The target is the chaperone NapD from Rhodospirillales.

Target sequence: MLEGKQSIISRSRRAFIRGRTPHVASLLVQAWPDGIVATEAALNAIPGVESHGAAGPGKLIVTIDVDDDTGLVEAVSRIEAAKGVITVSLVYHQMDEGDAS

Starting nanobody binder, numbered sequentially along the chain: EVQLVESGGGVVQPGGSLRLSCVASRIIVSKSVMAWYRQTPGNQRDWLATIFRLGLPLYADSVKGRFTVSRDNAKNTVYLQMNSLRPEDTALYYCRDLTNNYWGQGTLVTVSS

A model of the two together, with the target as the first chain:
């Protein structure tokens, strides 16, 4: 049972708790094309992280869905450190304000 | 030992601005994940902003659009520019090296009229 993926829906089930902030984010990851398959596999192994495939040569769209700030920072740190990653750019970031609508 | 020294805190009126500095020794800030937190009495430290080794900044929603994290690699310094300050921003502000897990001593920011 390796289906630990979290959906955007799972974030909406979480109420904001003081000191815990659920995060949903999307990143554009630029990586060396020659190793992109291995890079994507490494990203998918990070808890709360899912790569949605290439958005062009050497470009991956990666989502993060985690329960708190520590998890967000750790996920981005691991994405940034993955072999072949050159740059990381923020595309979208949602946190606790979305739960109040 | 790694030392992180925050400065730039003080008293400011609502709507005002401050720039906090975090000068690091014995690490290279551009090779570390650096972050800002704040703490009010009786509460956990709240994450505010992070600047990652490759230069990506991330912000907590409560400060997005008002605070900017940046760094000056030549001075080995990380900054937090705080604009449009509100009374609820009153706190002790900490710099943190997340890569090596070191904290600064904190600098106090008071926002009151």
């Amino acid at each position: 049972m390796l289906e630990g993926k979290q959906s955007i829906i799972s974030r909406s089930r979480r109420a904001f708790i003081r000191g815990r902030t659920p995060h949903v984010a999307s990143l554009l990851v630029q990586a060396w094309p020659d190793g992109i398959v291995a890079t994507e596999a490494a990203l998918n192994a990070i808890p709360g992280v899912e790569s949605h495939g290439a958005a062009g040569p050497g470009k991956l769209i990666v989502t993060i869905d985690v329960d708190d700030d520590t998890g967000l920072v750790e996920a981005v740190s691991r994405i940034e450190a993955a072999k072949g990653v050159i740059t990381v750019s923020l595309v979208y970031h949602q946190m606790d304000e979305g739960d109040a609508s | 030992e790694v030392q992180l020294v925050e400065s730039g805190g003080g008293v400011v009126q609502p709507g005002g601005s401050l720039r906090l500095s975090c000068v690091a020794s014995r690490i290279i800030v551009s090779k570390s994940v650096m972050a800002w937190y704040r703490q009010t009495p009786g509460n956990q430290r709240d994450w505010l902003a992070t600047i990652f080794r490759l230069g990506l900044p991330l912000y907590a929603d409560s400060v997005k659009g008002r605070f900017t994290v940046s760094r000056d690699n030549a001075k080995n310094t990380v900054y937090l520019q705080m604009n449009s300050l509100r009374p609820e921003d009153t706190a002790l502000y900490y710099c943190r090296d997340l890569t090596n897990n070191y904290w600064g001593q904190g600098t106090l920011v008071t926002v009151s009229s």

All structures and effects described here come from prediction rather than measurement, and real binding may differ.

The first design carries F52→Y/R53→I in the binder's CDR2. F52 rests against target V73, V76 and S77, while R53 holds target E80 through a salt bridge and a backbone hydrogen bond. With these mutations, predicted affinity holds about steady, and the starting sequence remains the template. Y52 hydrogen-bonds to the backbone of V73, and I53 keeps the backbone bond to E80. Either the salt bridge matters little or the tyrosine makes up for it.

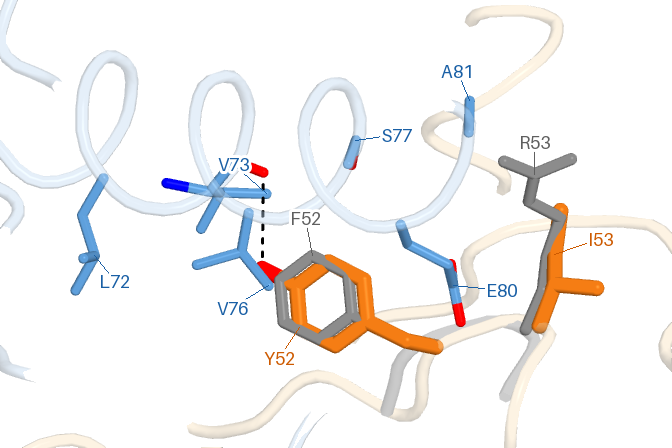
F52→Y/R53→I beside target V73, V76, S77 and E80, with old side chains gray, new ones orange and target residues blue. The close-ups each come from a single predicted structure, whose polar contacts are dashed; a bond that most other predictions lack is treated as absent in the text.

V33→P/L58→I alters CDR1, where V33 grazes target V73, S77 and E80, and CDR2, where L58 contacts target L72 and L90. After these mutations, predicted affinity is higher, and this design becomes the template. P33 settles against V73, and I58 meets L90 and H93. Binder W47 and A60 reach target M95, and the backbone of binder Y59 bonds to H93, although R53 loses its salt bridge and L56 leaves target V88. The broader contact may explain the gain, which cannot be assigned to either mutation alone.

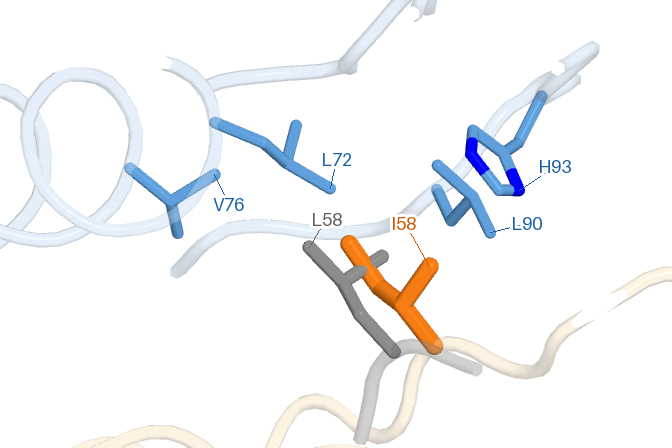
L58→I among target L72, V76, L90 and H93.

In L54→V/L98→I, binder L54 starts against target E80, bonding to it through the backbone, and L98 in CDR3 touches target V73. These mutations likely make a much poorer binder than the template, with no reliable placement on the target. Both bring branching closer to the backbone, which may spoil the fit at either site.

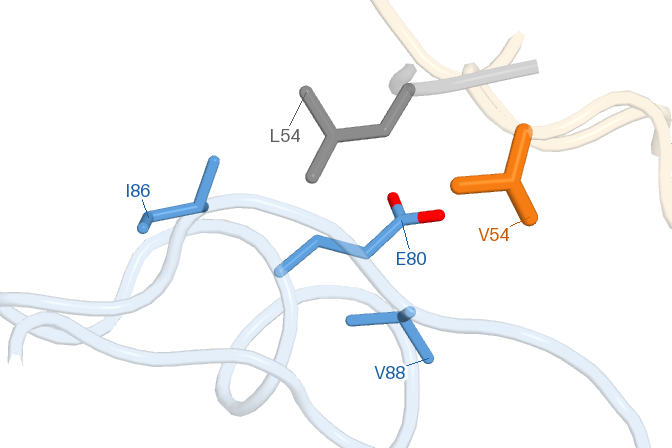
L54→V near target E80, I86 and V88.

F52→L/L54→R replaces the binder's ring on target V73 and V76 and its leucine beside E80. If the binder takes on both, its engagement will likely be severely impaired. No dependable complex emerges. Arginine could in principle pair with E80, but any such benefit seems too small to offset the lost packing.

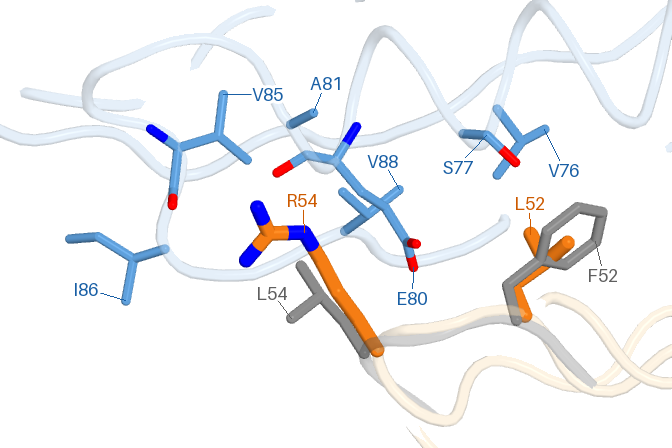
F52→L/L54→R laid onto the template's pose, near target V76, S77, E80 and I86.

L56→F enlarges a CDR2 side chain lying against target strand residues S89 and L90. The predicted consequence is greatly weakened binding, with the binder's position left uncertain. Phenylalanine is also hydrophobic, so its larger, rigid shape is the probable difficulty.

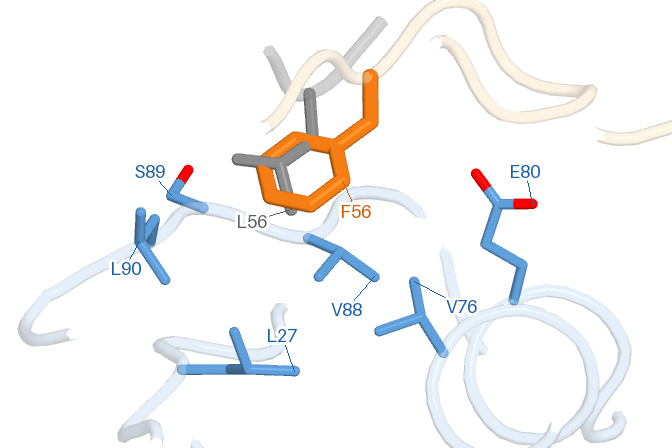
L56→F near target L27, V88, S89 and L90.

F52→E/R53→H changes the binder residues that cover target V73 and V76 and make a backbone bond to E80. Through this modification, predicted affinity falls sharply, and no convincing arrangement is found. Glutamate would put a negative charge on a nonpolar patch near the acidic E80, a plausible cause, though the histidine may contribute.

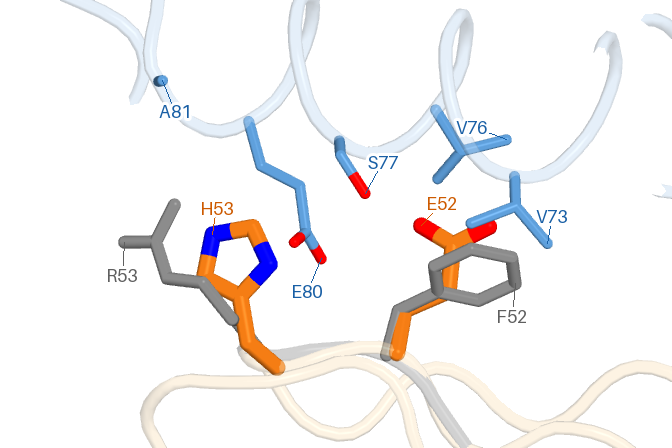
F52→E/R53→H laid onto the template's pose, beside target V73, V76 and E80.

L54→G/Y59→K removes the binder leucine lying against target E80 and replaces the tyrosine whose backbone bonds to target H93. Afterward, expected affinity is far lower, and the docking is unresolved. Lysine could make the same backbone bond, so suspicion falls on glycine, which offers no side chain and loosens the loop.

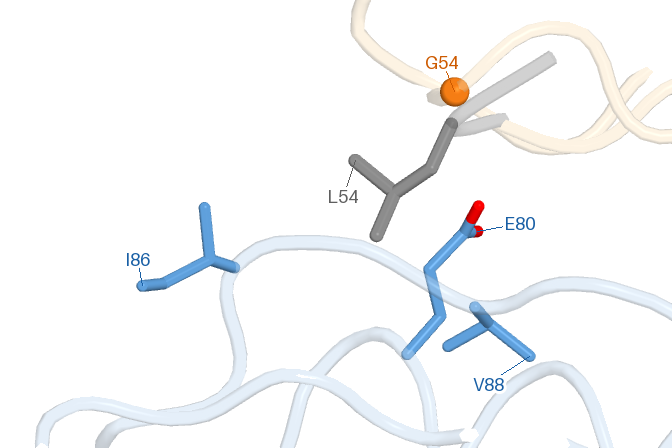
L54→G near target E80, I86 and V88.

F52→Y/I58→D alters the binder's contacts with target V73 and V76 on the helix and L90 and H93 on the strand. The result is likely a far poorer binder than the template, without a trustworthy bound structure. Since Y52 is tolerated in the first design, the likelier cause is aspartate, whose charge is costly to bury against L90.

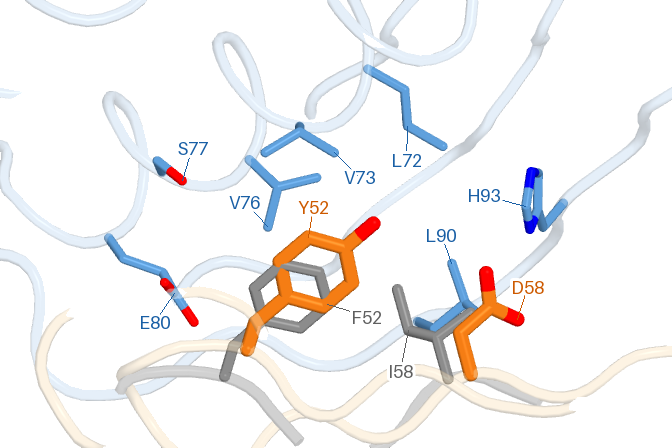
F52→Y/I58→D among target V73, V76, L90 and H93.

P57→T/Y59→H involves a CDR2 proline that only brushes target L90 and the tyrosine whose backbone bonds to target H93. If the binder adopts these mutations, its engagement will likely be enhanced, and this design becomes the template. T57 and H59 keep the same contacts, while binder I58 between them now also reaches target L72. The backbone may settle differently, but the contacts explain little of the gain.

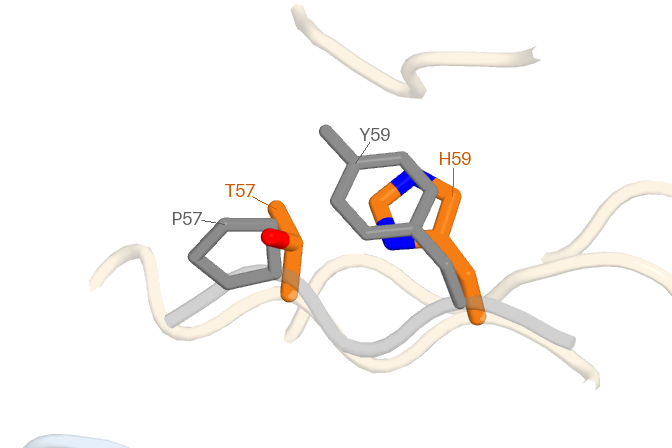
P57→T/Y59→H, with no target residue close enough to be drawn.

F52→V shrinks the binder side chain that now spans target V73, V76 and E80. The expected consequence is much weaker binding, and the complex cannot be modelled with confidence. Valine is nonpolar but probably too short to cover this stretch of helix.

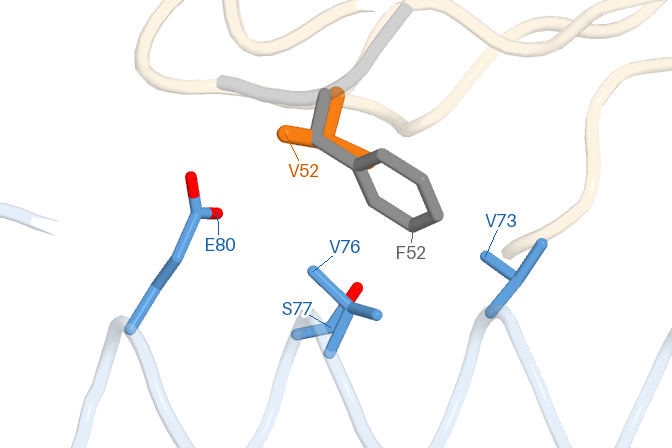
F52→V facing target V73, V76, S77 and E80.

L54→V now appears alone, shortening the binder side chain against target E80. With this modification, predicted affinity drops steeply, again without a reliable placement. This mutation is therefore sufficient for a large loss, perhaps because valine lacks leucine's reach or strains the loop that bonds to E80.

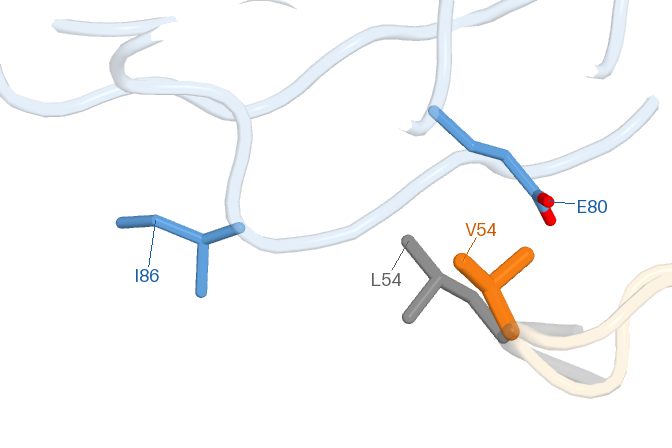
L54→V laid onto the template's pose, near target E80 and I86.

R53→L/L56→Y changes the binder residue whose backbone bonds to target E80 and the leucine on target S89 and L90. After these mutations, computed affinity is much lower, and the binder's location is uncertain. The loss echoes L56→F, suggesting that rings fit poorly here, although L53 is not tested separately.

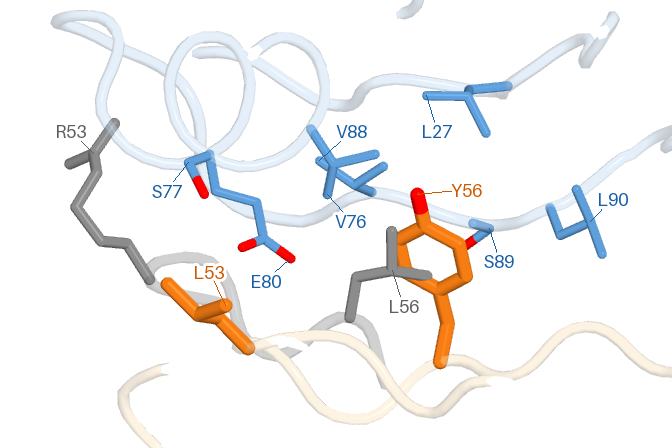
R53→L/L56→Y near target E80, V88, S89 and L90.

F52→V/I58→W reduces the binder side chain on target V73, V76 and E80 and enlarges the one against L72, L90 and H93. This is likely a much poorer binder than the template, and no credible complex forms in the prediction. V52 alone already causes a large loss, so little can be concluded about tryptophan at 58.

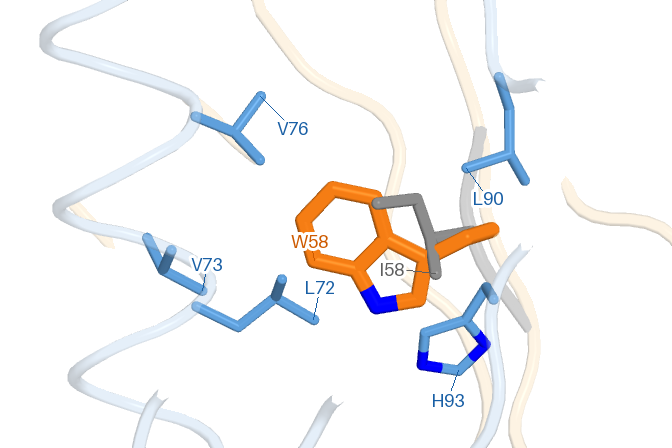
F52→V/I58→W laid onto the template's pose, with I58→W shown near target L72, L90 and H93.

R53→P replaces a binder residue that holds target E80 through its backbone. If the binder takes on this mutation, its engagement will likely be greatly impaired. P53 scarcely reaches E80, and farther away binder I58, D61 and K64 lose contacts with target L90, Q94 and H93, respectively. Proline has no amide hydrogen to donate and restricts the backbone, which probably breaks the bond and shifts the binder.

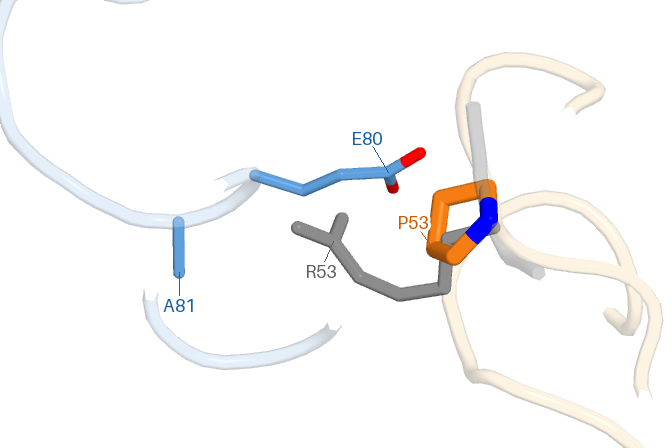
R53→P beside target E80 and A81.

F52→L exchanges the binder's ring on target V73, V76 and E80 for a branched side chain. The predicted consequence is greatly weakened binding, with no well-defined docking. Together with F52→V, this suggests that the helix needs a broad aromatic face and that hydrophobicity is not enough.

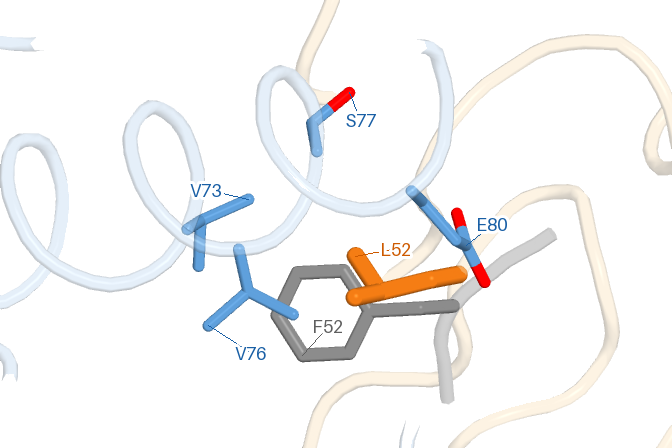
F52→L facing target V73, V76, S77 and E80.

L98→W enlarges the binder's CDR3 residue that touches target V73. Through this mutation, predicted affinity rises markedly, and the design becomes the template. W98 spreads across target T70, V73 and E74, and binder T50 also meets V73. The broad indole probably covers helix surface that leucine leaves exposed, outweighing a new approach of like charges between binder D61 and target E97.

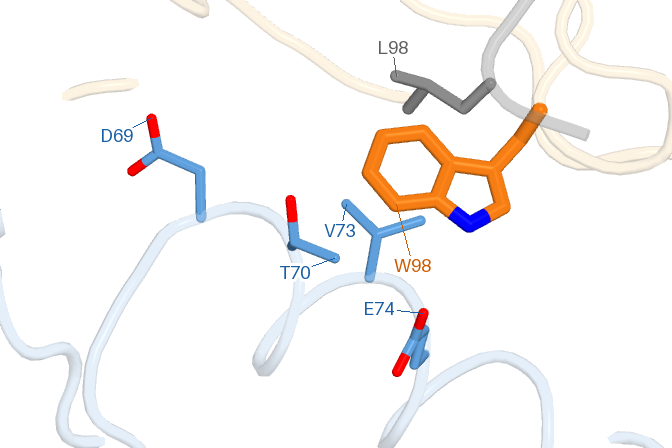
L98→W beside target D69, T70, V73 and E74.

The best design carries V33→P/P57→T/L58→I/Y59→H/L98→W. It is predicted to bind far better than the starting nanobody, with a confidently modelled interface.

Final sequence: EVQLVESGGGVVQPGGSLRLSCVASRIIVSKSPMAWYRQTPGNQRDWLATIFRLGLTIHADSVKGRFTVSRDNAKNTVYLQMNSLRPEDTALYYCRDWTNNYWGQGTLVTVSS

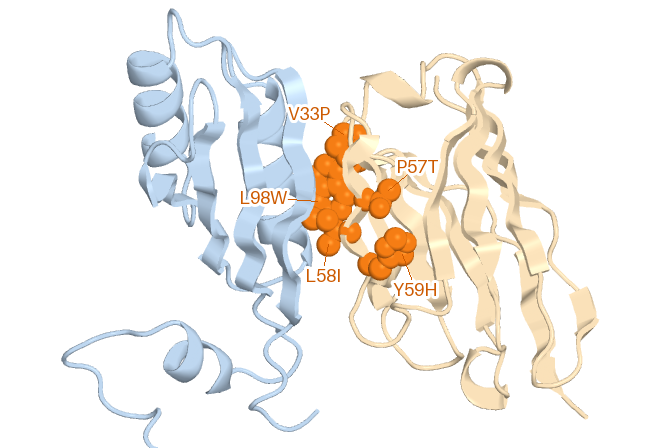
The final complex, with the target pale blue, the binder pale orange and side chains that differ from the start as orange spheres.

The predictions favor a binder that covers both the target helix around V73 and the strand from S89 to M95. On the helix, they favor aromatic side chains at binder positions 52 and 98, with P33 and T50 also meeting V73. Target E80 is held by the backbone of binder residues 53 and 54. Leucine is preferred at 54, while a salt bridge from 53 appears optional.

Along the strand, the predictions favor medium-sized aliphatic side chains, leucine at 56 and isoleucine at 58, the latter acquired together with P33. Binder H59, introduced with T57, makes a backbone bond to target H93, and framework residues W47, A60, D61 and K64 extend the contact over target H93 to M95.

They disfavor smaller, nonaromatic side chains at 52, proline at 53, valine at 54 and aromatic rings at 56. On the weaker evidence of paired mutations, acidic residues at 52 or 58 and glycine or arginine at 54 are also best avoided.